Scientist: The target is Orf26 of the Pseudomonas prophage PssSM-03: MKIRALWGFKGVQAELKNATGQARAGEEFDVSDEYGHTLVGKGLAAEVDGKTAPKTTKQAKPEENK

The starting antibody Fv, with each chain numbered sequentially, is: VH: QVQLVQSGAEVKKPGSSVKVSCKASGGTLNNFPLSWVRQAPGQGLEWMGWIISKAGYANYAQKFQGRVIITADESSNTAYMELNSLKSEDTAVYYCAKIDVIEGEGPGSLPTLILDIWGQGTMVTVSS VL: DIVLTQTPLSLPVSLGDQASISCRSSQSLVDDDGNTHLHWYLQKPGQSPKLLIYKASNRASGVPDRFSGSGSGTDFTLKISRVEAEDLGVYFCSQSLQHSALTFGAGTKLELK

Modelled complex:
């Protein structure tokens, strides 16, 4: 499942697959469904519906909170 | 240090819309979440929503869902709160506030969100 | 939404008095890691709110040590050991445990008798 971090947090390095195990706001990760639902349920991340890039620049249209 | 300067007071008729601006200086708006909070005359504080520009994500309090739009413009370093279908009970001072995100210490820890820097407020009066 | 109930709503004092303000939450504000997401703000007359105490007991930068916060779970207290004129205003507790539904108490007005 693809997720986008809302805040900075320490995650499971094996799931995030980065050098530090640290997530930063706006970063996207491909994680297990179980881990992804845990992060979304805690409010640390939002699920990304496919190929959504981070919104650019002028006026961001809000995405629905999940 | 970050400072938040808001647009001037507005007088609006019922059924109209208002768009309040909040310009950041001493920091980049894309680097911190921003909250909007209002206060009706003689009343308490009421959270309206926040935006995380870096994540392209905004969240709204249930009371304002469908009437409020919070946006940010990186090129002008300015955030906006638009409130539609105004009623007399929307008469209030509207604040923007920087969210300071204090990371938790352990893996999967929730951050602590606090409103550490507030704009000066924008009075919006809705009257016929 | 988490409801915060402040008592009293109005607290008349004389300068030099000790003041105590209560905030009660409809549910625990302690997360799974033991961190408390309860904060206090002071709004002086004609001013924007300012952060006073965060995470129940930590003073924000520049806040005098006559202010102290305590409590855990659902019951929280803000104390002022000796009230000064600059402390007058409205005190709000706030919770950020629910990142998508921040809430405030109704406020406690600290005012002269």
């Amino acid at each position: 499942m693809k997720i986008r971090a809302l805040w900075g947090f320490k995650g499971v390095q094996a799931e995030l697959k980065n050098a530090t195990g640290q997530a930063r706001a706006g970063e996207e990760f491909d994680v297990s469904d179980e881990y992804g639902h845990t992060l979304v349920g805690k409010g640390l991340a939002a699920e990304v519906d496919g190929k959504t890039a981070p919104k650019t620049t002028k006026q961001a249209k809000p995405e629905e909170n999940k | 240090q970050v400072q938040l300067v808001q647009s001037g007071a507005e007088v609006k008729k019922p059924g109209s819309s208002v768009k309040v601006s909040c310009k950041a200086s001493g920091g980049t708006l894309n680097n911190f979440p921003l909250s909007w909070v209002r206060q009706a005359p003689g009343q308490g504080l009421e959270w309206m929503g926040w935006i995380i520009s870096k994540a392209g994500y905004a969240n709204y309090a249930q009371k304002f869902q469908g009437r409020v739009i919070i946006t940010a413009d990186e090129s002008s370093n300015t955030a906006y709160m638009e409130l539609n279908s105004l009623k007399s009970e929307d008469t209030a001072v509207y604040y923007c506030a920087k969210i300071d995100v204090i990371e938790g210490e352990g893996p999967g820890s929730l951050p602590t969100l606090i409103l550490d820097i507030w704009g000066q407020g924008t009075m919006v009066t809705v009257s016929s | 939404d988490i409801v915060l109930t402040q008592t009293p709503l109005s607290l008349p004092v004389s300068l030099g008095d000790q003041a105590s303000i209560s905030c009660r939450s409809s549910q625990s504000l302690v997360d799974d890691d033991g961190n408390t997401h309860l904060h206090w703000y002071l709004q002086k007359p004609g001013q924007s709110p300012k952060l006073l105490i965060y995470k129940a007991s930590n003073r924000a930068s520049g806040v005098p040590d006559r202010f102290s916060g305590s409590g855990s779970g659902t019951d929280f207290t803000l104390k002022i050991s000796r009230v000064e004129a600059e402390d007058l205003g409205v005190y709000f507790c706030s919770q950020s445990l629910q990142h998508s539904a921040l809430t405030f108490g109704a406020g406690t007005k600290l005012e002269l008798k």

Colleague: All structures and binding outcomes here are computed, not measured.

Scientist: The first variant combines heavy L113->T and light H99->S. The leucine rests against target W7, and the histidine grazes target W7 and G43. What is the verdict: tighter, looser or the same?

Colleague: Looser, by prediction, so the starting design remains the baseline. The variant has no reliable placement on the target. Smaller polar side chains may leave the tryptophan poorly covered, though neither mutation can be blamed alone.

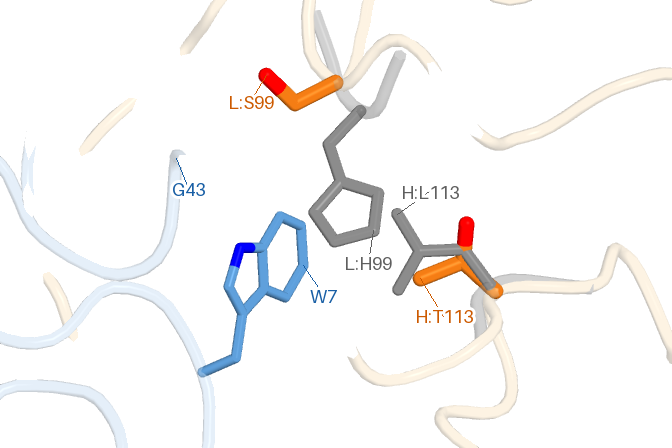
Heavy L113->T and light H99->S overlaid on the earlier pose near target W7 and G43, with old side chains gray, new ones orange and target residues blue. Each close-up shows one of several predicted models, with close polar atoms joined by dashes; a bond that most other predictions lack is treated as absent in the text.

Scientist: Take heavy G56->R with heavy Y57->I. The glycine brushes target K55, and the tyrosine lies against target L6 and A46. Should this bind worse than the baseline?

Colleague: No, it is predicted to bind better, and both mutations carry forward. Heavy R56 lightly touches target R4 and A60, while heavy I57 keeps L6 but loses A46. These contacts don't explain the gain or show which mutation provides it.

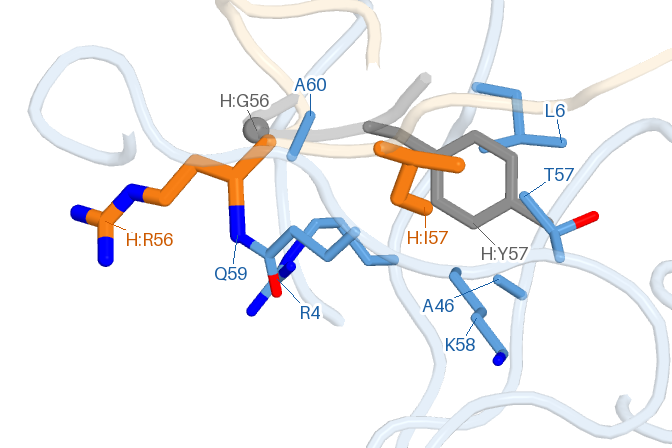
Heavy G56->R and Y57->I with target R4, L6, A46 and T57 through A60.

Scientist: Heavy P107, in CDR-H3, only skims target K10. Does heavy P107->E bind more tightly?

Colleague: Yes, it is predicted to, and it joins the baseline. The pose shifts, and the glutamate settles against target G11 and V12. Its longer side chain, or the backbone freedom gained without proline, may let the loops fit more closely.

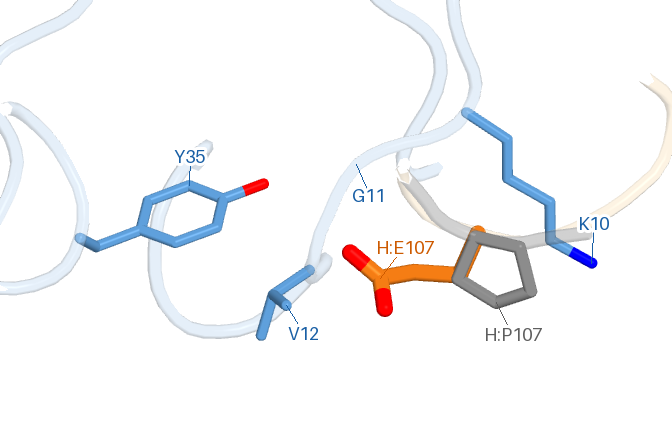
Heavy P107->E with target K10, G11, V12 and Y35.

Scientist: Heavy I57 sits against target L6. What is the net effect of heavy I57->L?

Colleague: A predicted loss in binding, so isoleucine stays. Leucine still reaches target L6, but the pose moves. The two are equally large and similarly hydrophobic, which suggests that leucine's shape fits less well.

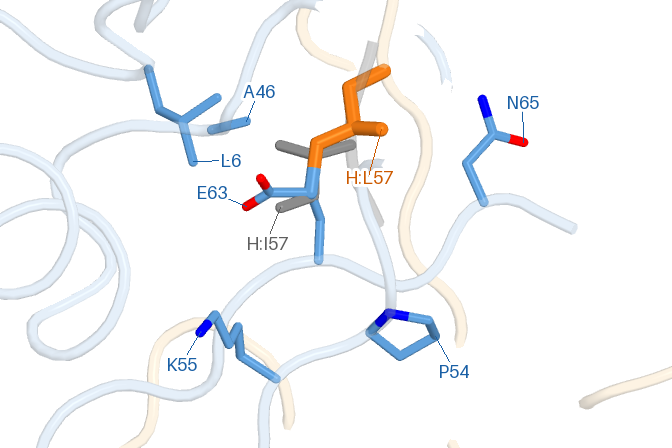
Heavy I57->L with target L6, A46, E63 and N65.

Scientist: Consider heavy P33->E with heavy R56->L. The CDR-H1 proline leans on target W7, and the arginine lies near the likewise positive target R4. Tighter, looser or the same?

Colleague: Much looser in the prediction, and both are dropped. In a shifted pose, heavy E33 still meets target W7, heavy L56 grazes target A53, P54 and K55, and heavy P111 gains target L44. Burying a carboxylate against tryptophan could outweigh any relief of charge repulsion, but the mutations aren't separated.

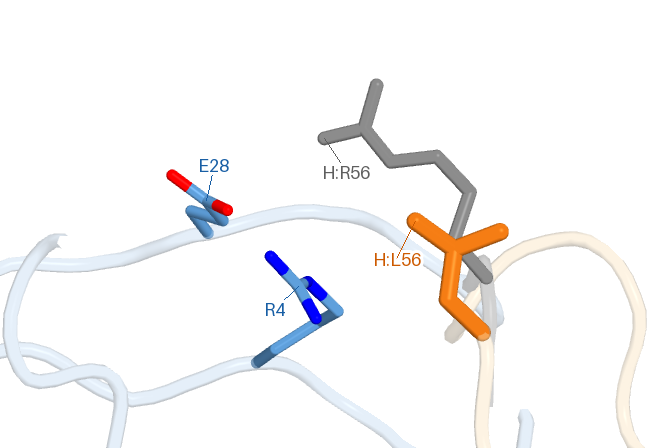
Heavy R56->L with target R4 and E28.

Scientist: Now pair heavy E107->D with light S100->Y. The glutamate contacts target G11 and V12, while the CDR-L3 serine has no lasting contact. Should we expect worse binding?

Colleague: Yes, the prediction is worse, so the baseline holds. The pose shifts, light Y100 meets target L6 and G43, and light H99 hydrogen-bonds to target W7. Heavy D107, however, only brushes target K10. Aspartate may be too short to reach G11 and V12, or the bulky tyrosine may displace the target.

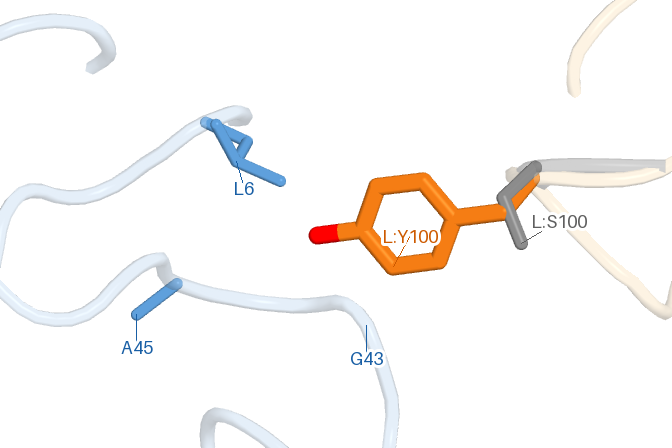
Light S100->Y with target L6, G43 and A45, with the old binder overlaid on the new pose.

Scientist: Heavy E103 rests on target G8 and hydrogen-bonds to target Q22, while light L97 makes no regular contact. Does heavy E103->L with light L97->F bind more tightly?

Colleague: No, far less tightly by prediction, and neither is kept. Heavy L103 retains target G8, but its hydrocarbon side chain cannot hydrogen-bond to Q22. That is the likeliest cause, although light F97, also off the interface, could disturb its own loop.

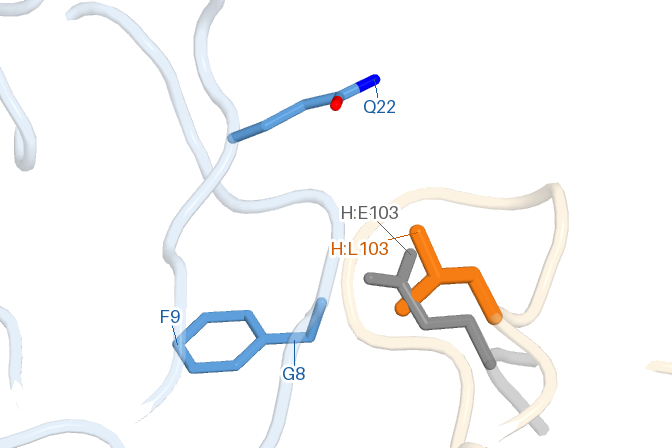
Heavy E103->L with target G8, F9 and Q22.

Scientist: Heavy A58 just touches target T56. What is the net effect of heavy A58->P?

Colleague: A large predicted loss, so alanine stays. The pose shifts, proline makes no lasting contact, and heavy R56 leaves target R4. Proline restricts the backbone and lacks an amide hydrogen, so it may distort this stretch of CDR-H2.

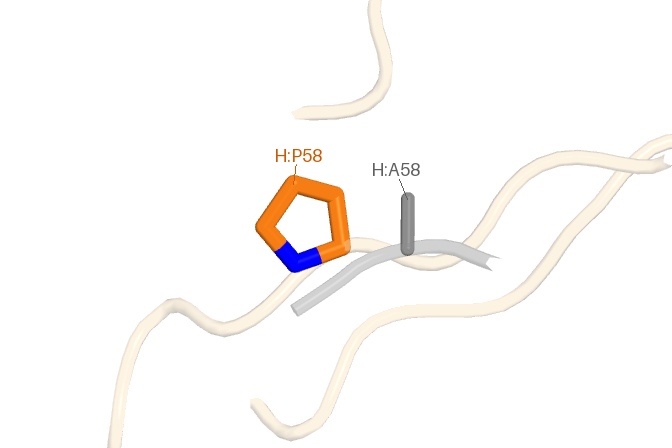
Heavy A58->P, with no target residue close enough to draw.

Scientist: In the current baseline, light H99 lies against target W7. What is the verdict on light H99->L?

Colleague: Predicted binding is tighter, and this becomes the baseline. Leucine contacts both target W7 and G43. A nonpolar side chain probably suits the tryptophan ring and neighboring glycine better than polar histidine does.

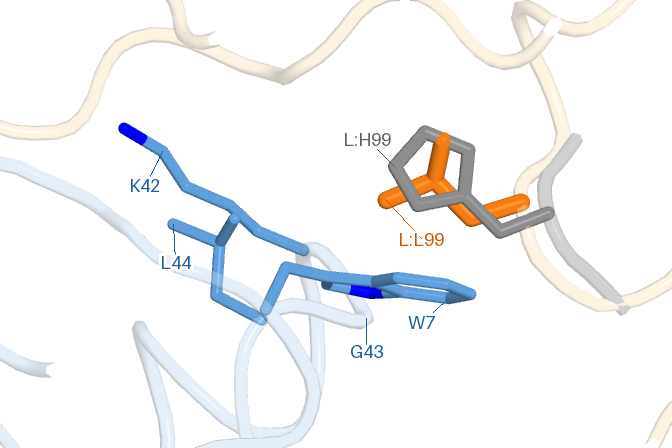
Light H99->L with target W7, K42, G43 and L44, with the old binder overlaid on the new pose.

Scientist: Heavy L115, in CDR-H3, doesn't consistently reach the target. Should heavy L115->F bind worse?

Colleague: No, it should bind about the same by prediction, and leucine stays. The phenylalanine is also off the interface, so its ring apparently adds nothing.

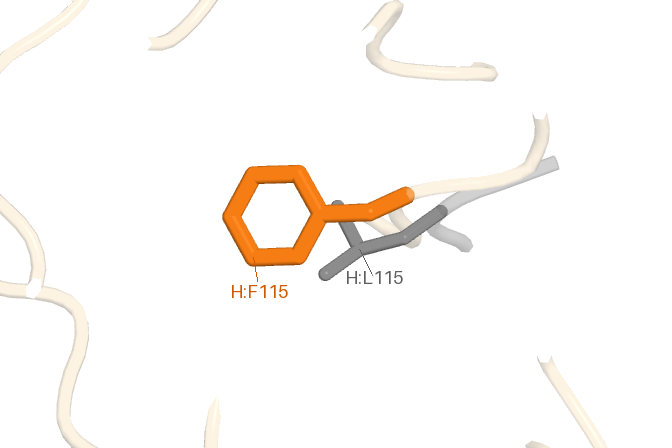
Heavy L115->F, with no target residue close enough to draw.

Scientist: Heavy D100, in the same loop, also lacks a stable contact. Does heavy D100->F bind more tightly?

Colleague: No, it is modelled as binding about as tightly, so it isn't adopted. Phenylalanine finds no partner on the target. Framework residue heavy T71 picks up target P62, without evident benefit.

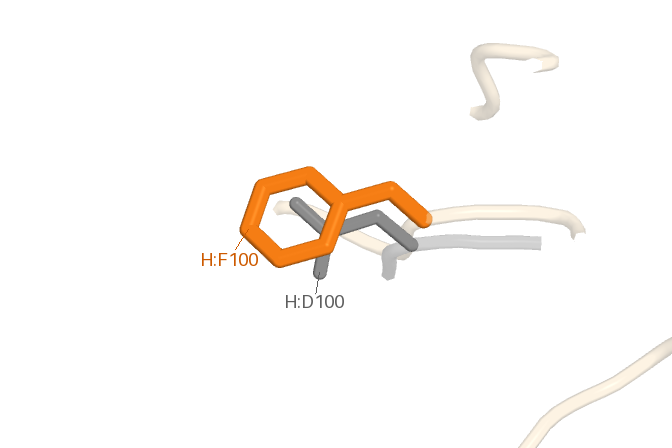
Heavy D100->F, with no target residue close enough to draw.

Scientist: Light L102, in CDR-L3, has no persistent target contact. What is the net effect of light L102->P?

Colleague: Essentially none is predicted, and the baseline stands. The proline also stays clear of the target, and the loop seems to tolerate its rigidity.

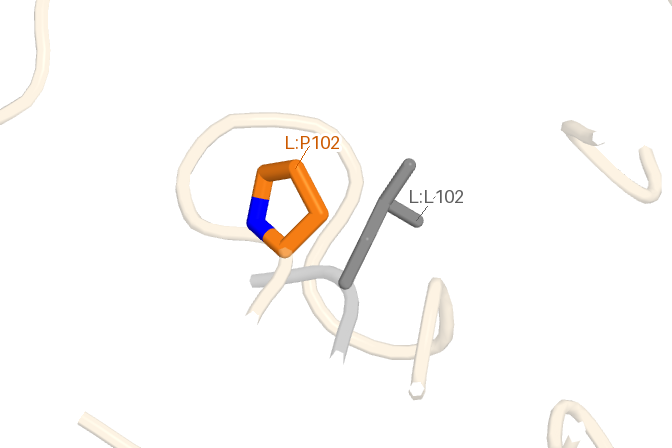
Light L102->P, with no target residue close enough to draw.

Scientist: Take heavy G108->W with heavy P111->Y. The glycine's backbone hydrogen-bonds to target K42 and to the backbone of target K10, and the proline sits against target W7. Tighter, looser or the same?

Colleague: Far looser in the prediction, with no dependable binding position, so both are discarded. Glycine probably permits the close approach those bonds need, and proline may shape the loop against W7. Either large aromatic could spoil that fit.

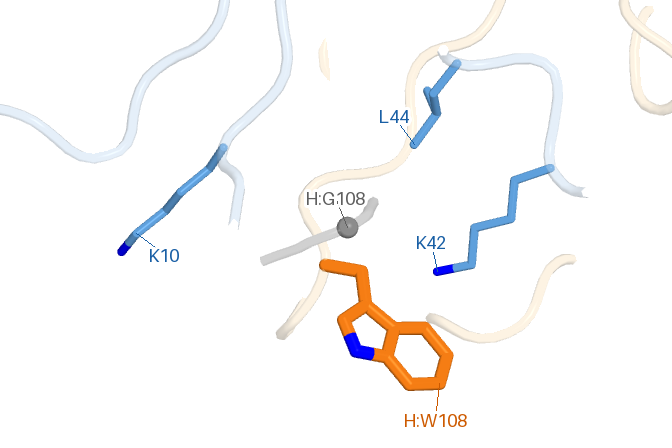
Heavy G108->W overlaid on the earlier pose near target K10, K42 and L44.

Scientist: Light L99 touches target W7 and G43. Should light L99->R bind worse?

Colleague: Yes, much worse by prediction, so leucine stays. Arginine keeps target W7 but loses G43. Farther away, heavy I57 loses target N65, and heavy A58 loses its backbone bonds to target E63 and N65. A positive charge likely suits this nonpolar spot poorly, especially near target K42.

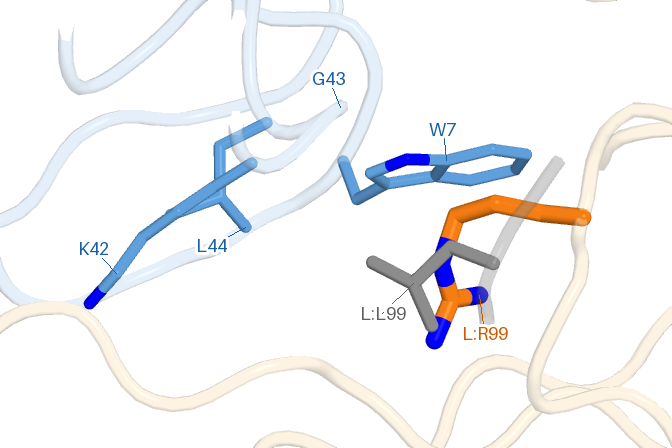
Light L99->R with target W7, K42, G43 and L44.

Scientist: Heavy I57 now contacts target L6, E63 and N65. Does heavy I57->V bind more tightly?

Colleague: No, predicted binding is about the same, and isoleucine remains. Valine keeps only target L6, and heavy N59 loses target N65. This suggests that those contacts with the target's tail contribute little.

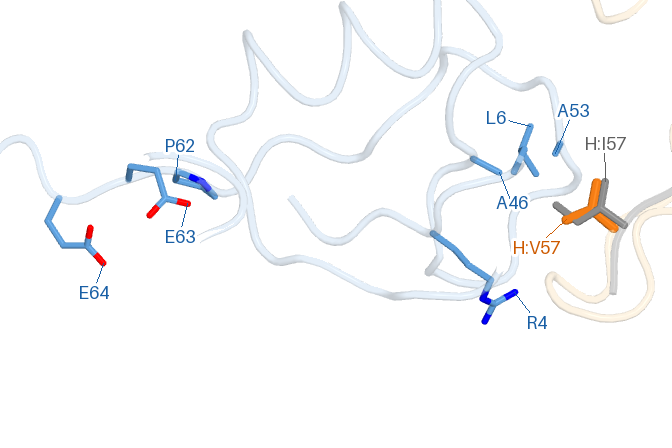
Heavy I57->V with target L6, A46, E63 and E64.

Scientist: What is the net effect of heavy I57->Y, restoring the original residue where isoleucine meets target L6, E63 and N65?

Colleague: No real change is predicted, so the baseline holds. Tyrosine touches target L6, A46, E63, E64 and N65, and hydrogen-bonds to N65's backbone. Heavy N59, Y60 and Q65 also gain hydrogen bonds to N65, while heavy Q65 loses one to E64. Extra tail contacts again seem to matter little. The tie also hints that heavy G56->R drove the earlier paired gain, though the background has since changed.

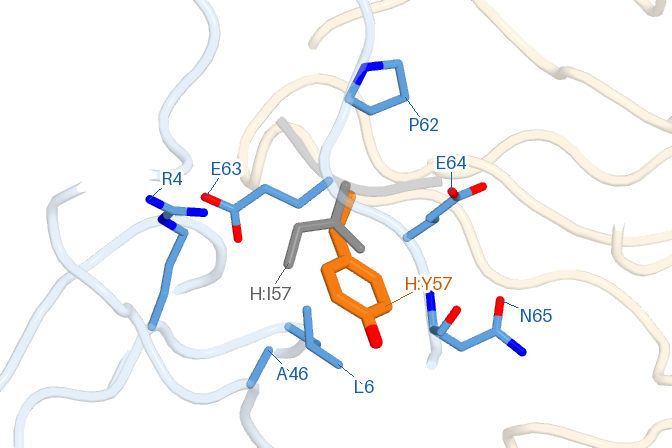
Heavy I57->Y with target L6, A46, E63, E64 and N65.

Scientist: Light L99->F puts a ring where leucine meets target W7 and G43. What is the verdict?

Colleague: About the same predicted binding, so leucine is retained. Phenylalanine makes the same contacts, suggesting that nonpolar character matters more here than aromaticity.

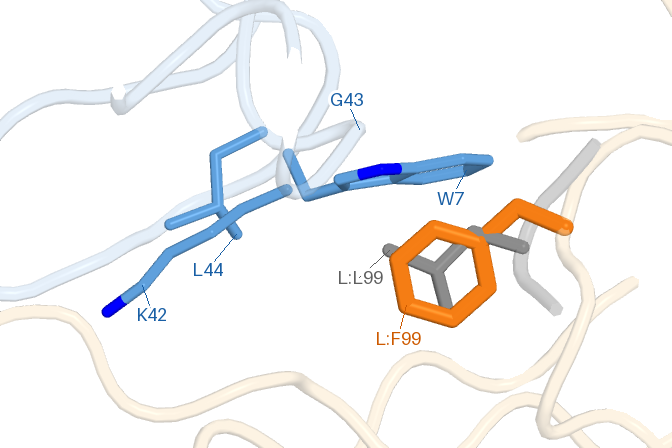
Light L99->F with target W7, K42, G43 and L44.

Scientist: Which design is best overall?

Colleague: The one with heavy G56->R, Y57->I and P107->E plus light H99->L. It is predicted to bind far better than the start, with a confidently modelled interface.

Its sequence is: VH: QVQLVQSGAEVKKPGSSVKVSCKASGGTLNNFPLSWVRQAPGQGLEWMGWIISKARIANYAQKFQGRVIITADESSNTAYMELNSLKSEDTAVYYCAKIDVIEGEGEGSLPTLILDIWGQGTMVTVSS VL: DIVLTQTPLSLPVSLGDQASISCRSSQSLVDDDGNTHLHWYLQKPGQSPKLLIYKASNRASGVPDRFSGSGSGTDFTLKISRVEAEDLGVYFCSQSLQLSALTFGAGTKLELK

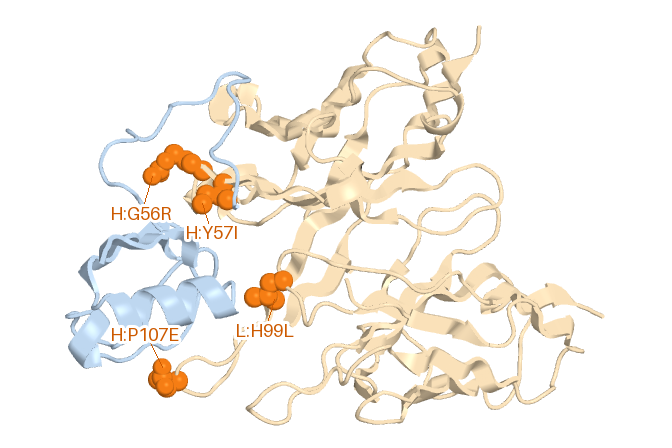
The final complex, with the target pale blue, the binder pale orange and the side chains that differ from the start as orange spheres.

Scientist: What does this target want from a binder?

Colleague: The predictions favor a nonpolar enclosure for target W7, formed by heavy P33, W50, I52, V101, P111 and L113 with leucine or phenylalanine at light 99. Target L6 is covered by heavy I52 and heavy 57, where isoleucine, valine and tyrosine do comparably and leucine does worse. Arginine at heavy 56 belongs to the favored design despite lying near target R4.

In CDR-H3, they favor glutamate at heavy 107 against target G11 and V12. Heavy E103, bonding to target Q22, and heavy G108, bonding to target K10 and K42, also look worth keeping, though each was changed only in a pair.

They disfavor arginine at light 99 and proline at heavy 58, whose backbone pairs with the target's tail in the final model. More tentatively, they argue against small polar or charged replacements around target W7 and bulky ones at heavy 108 and 111. Extra tail contacts and larger hydrophobic residues off the interface bring no predicted gain.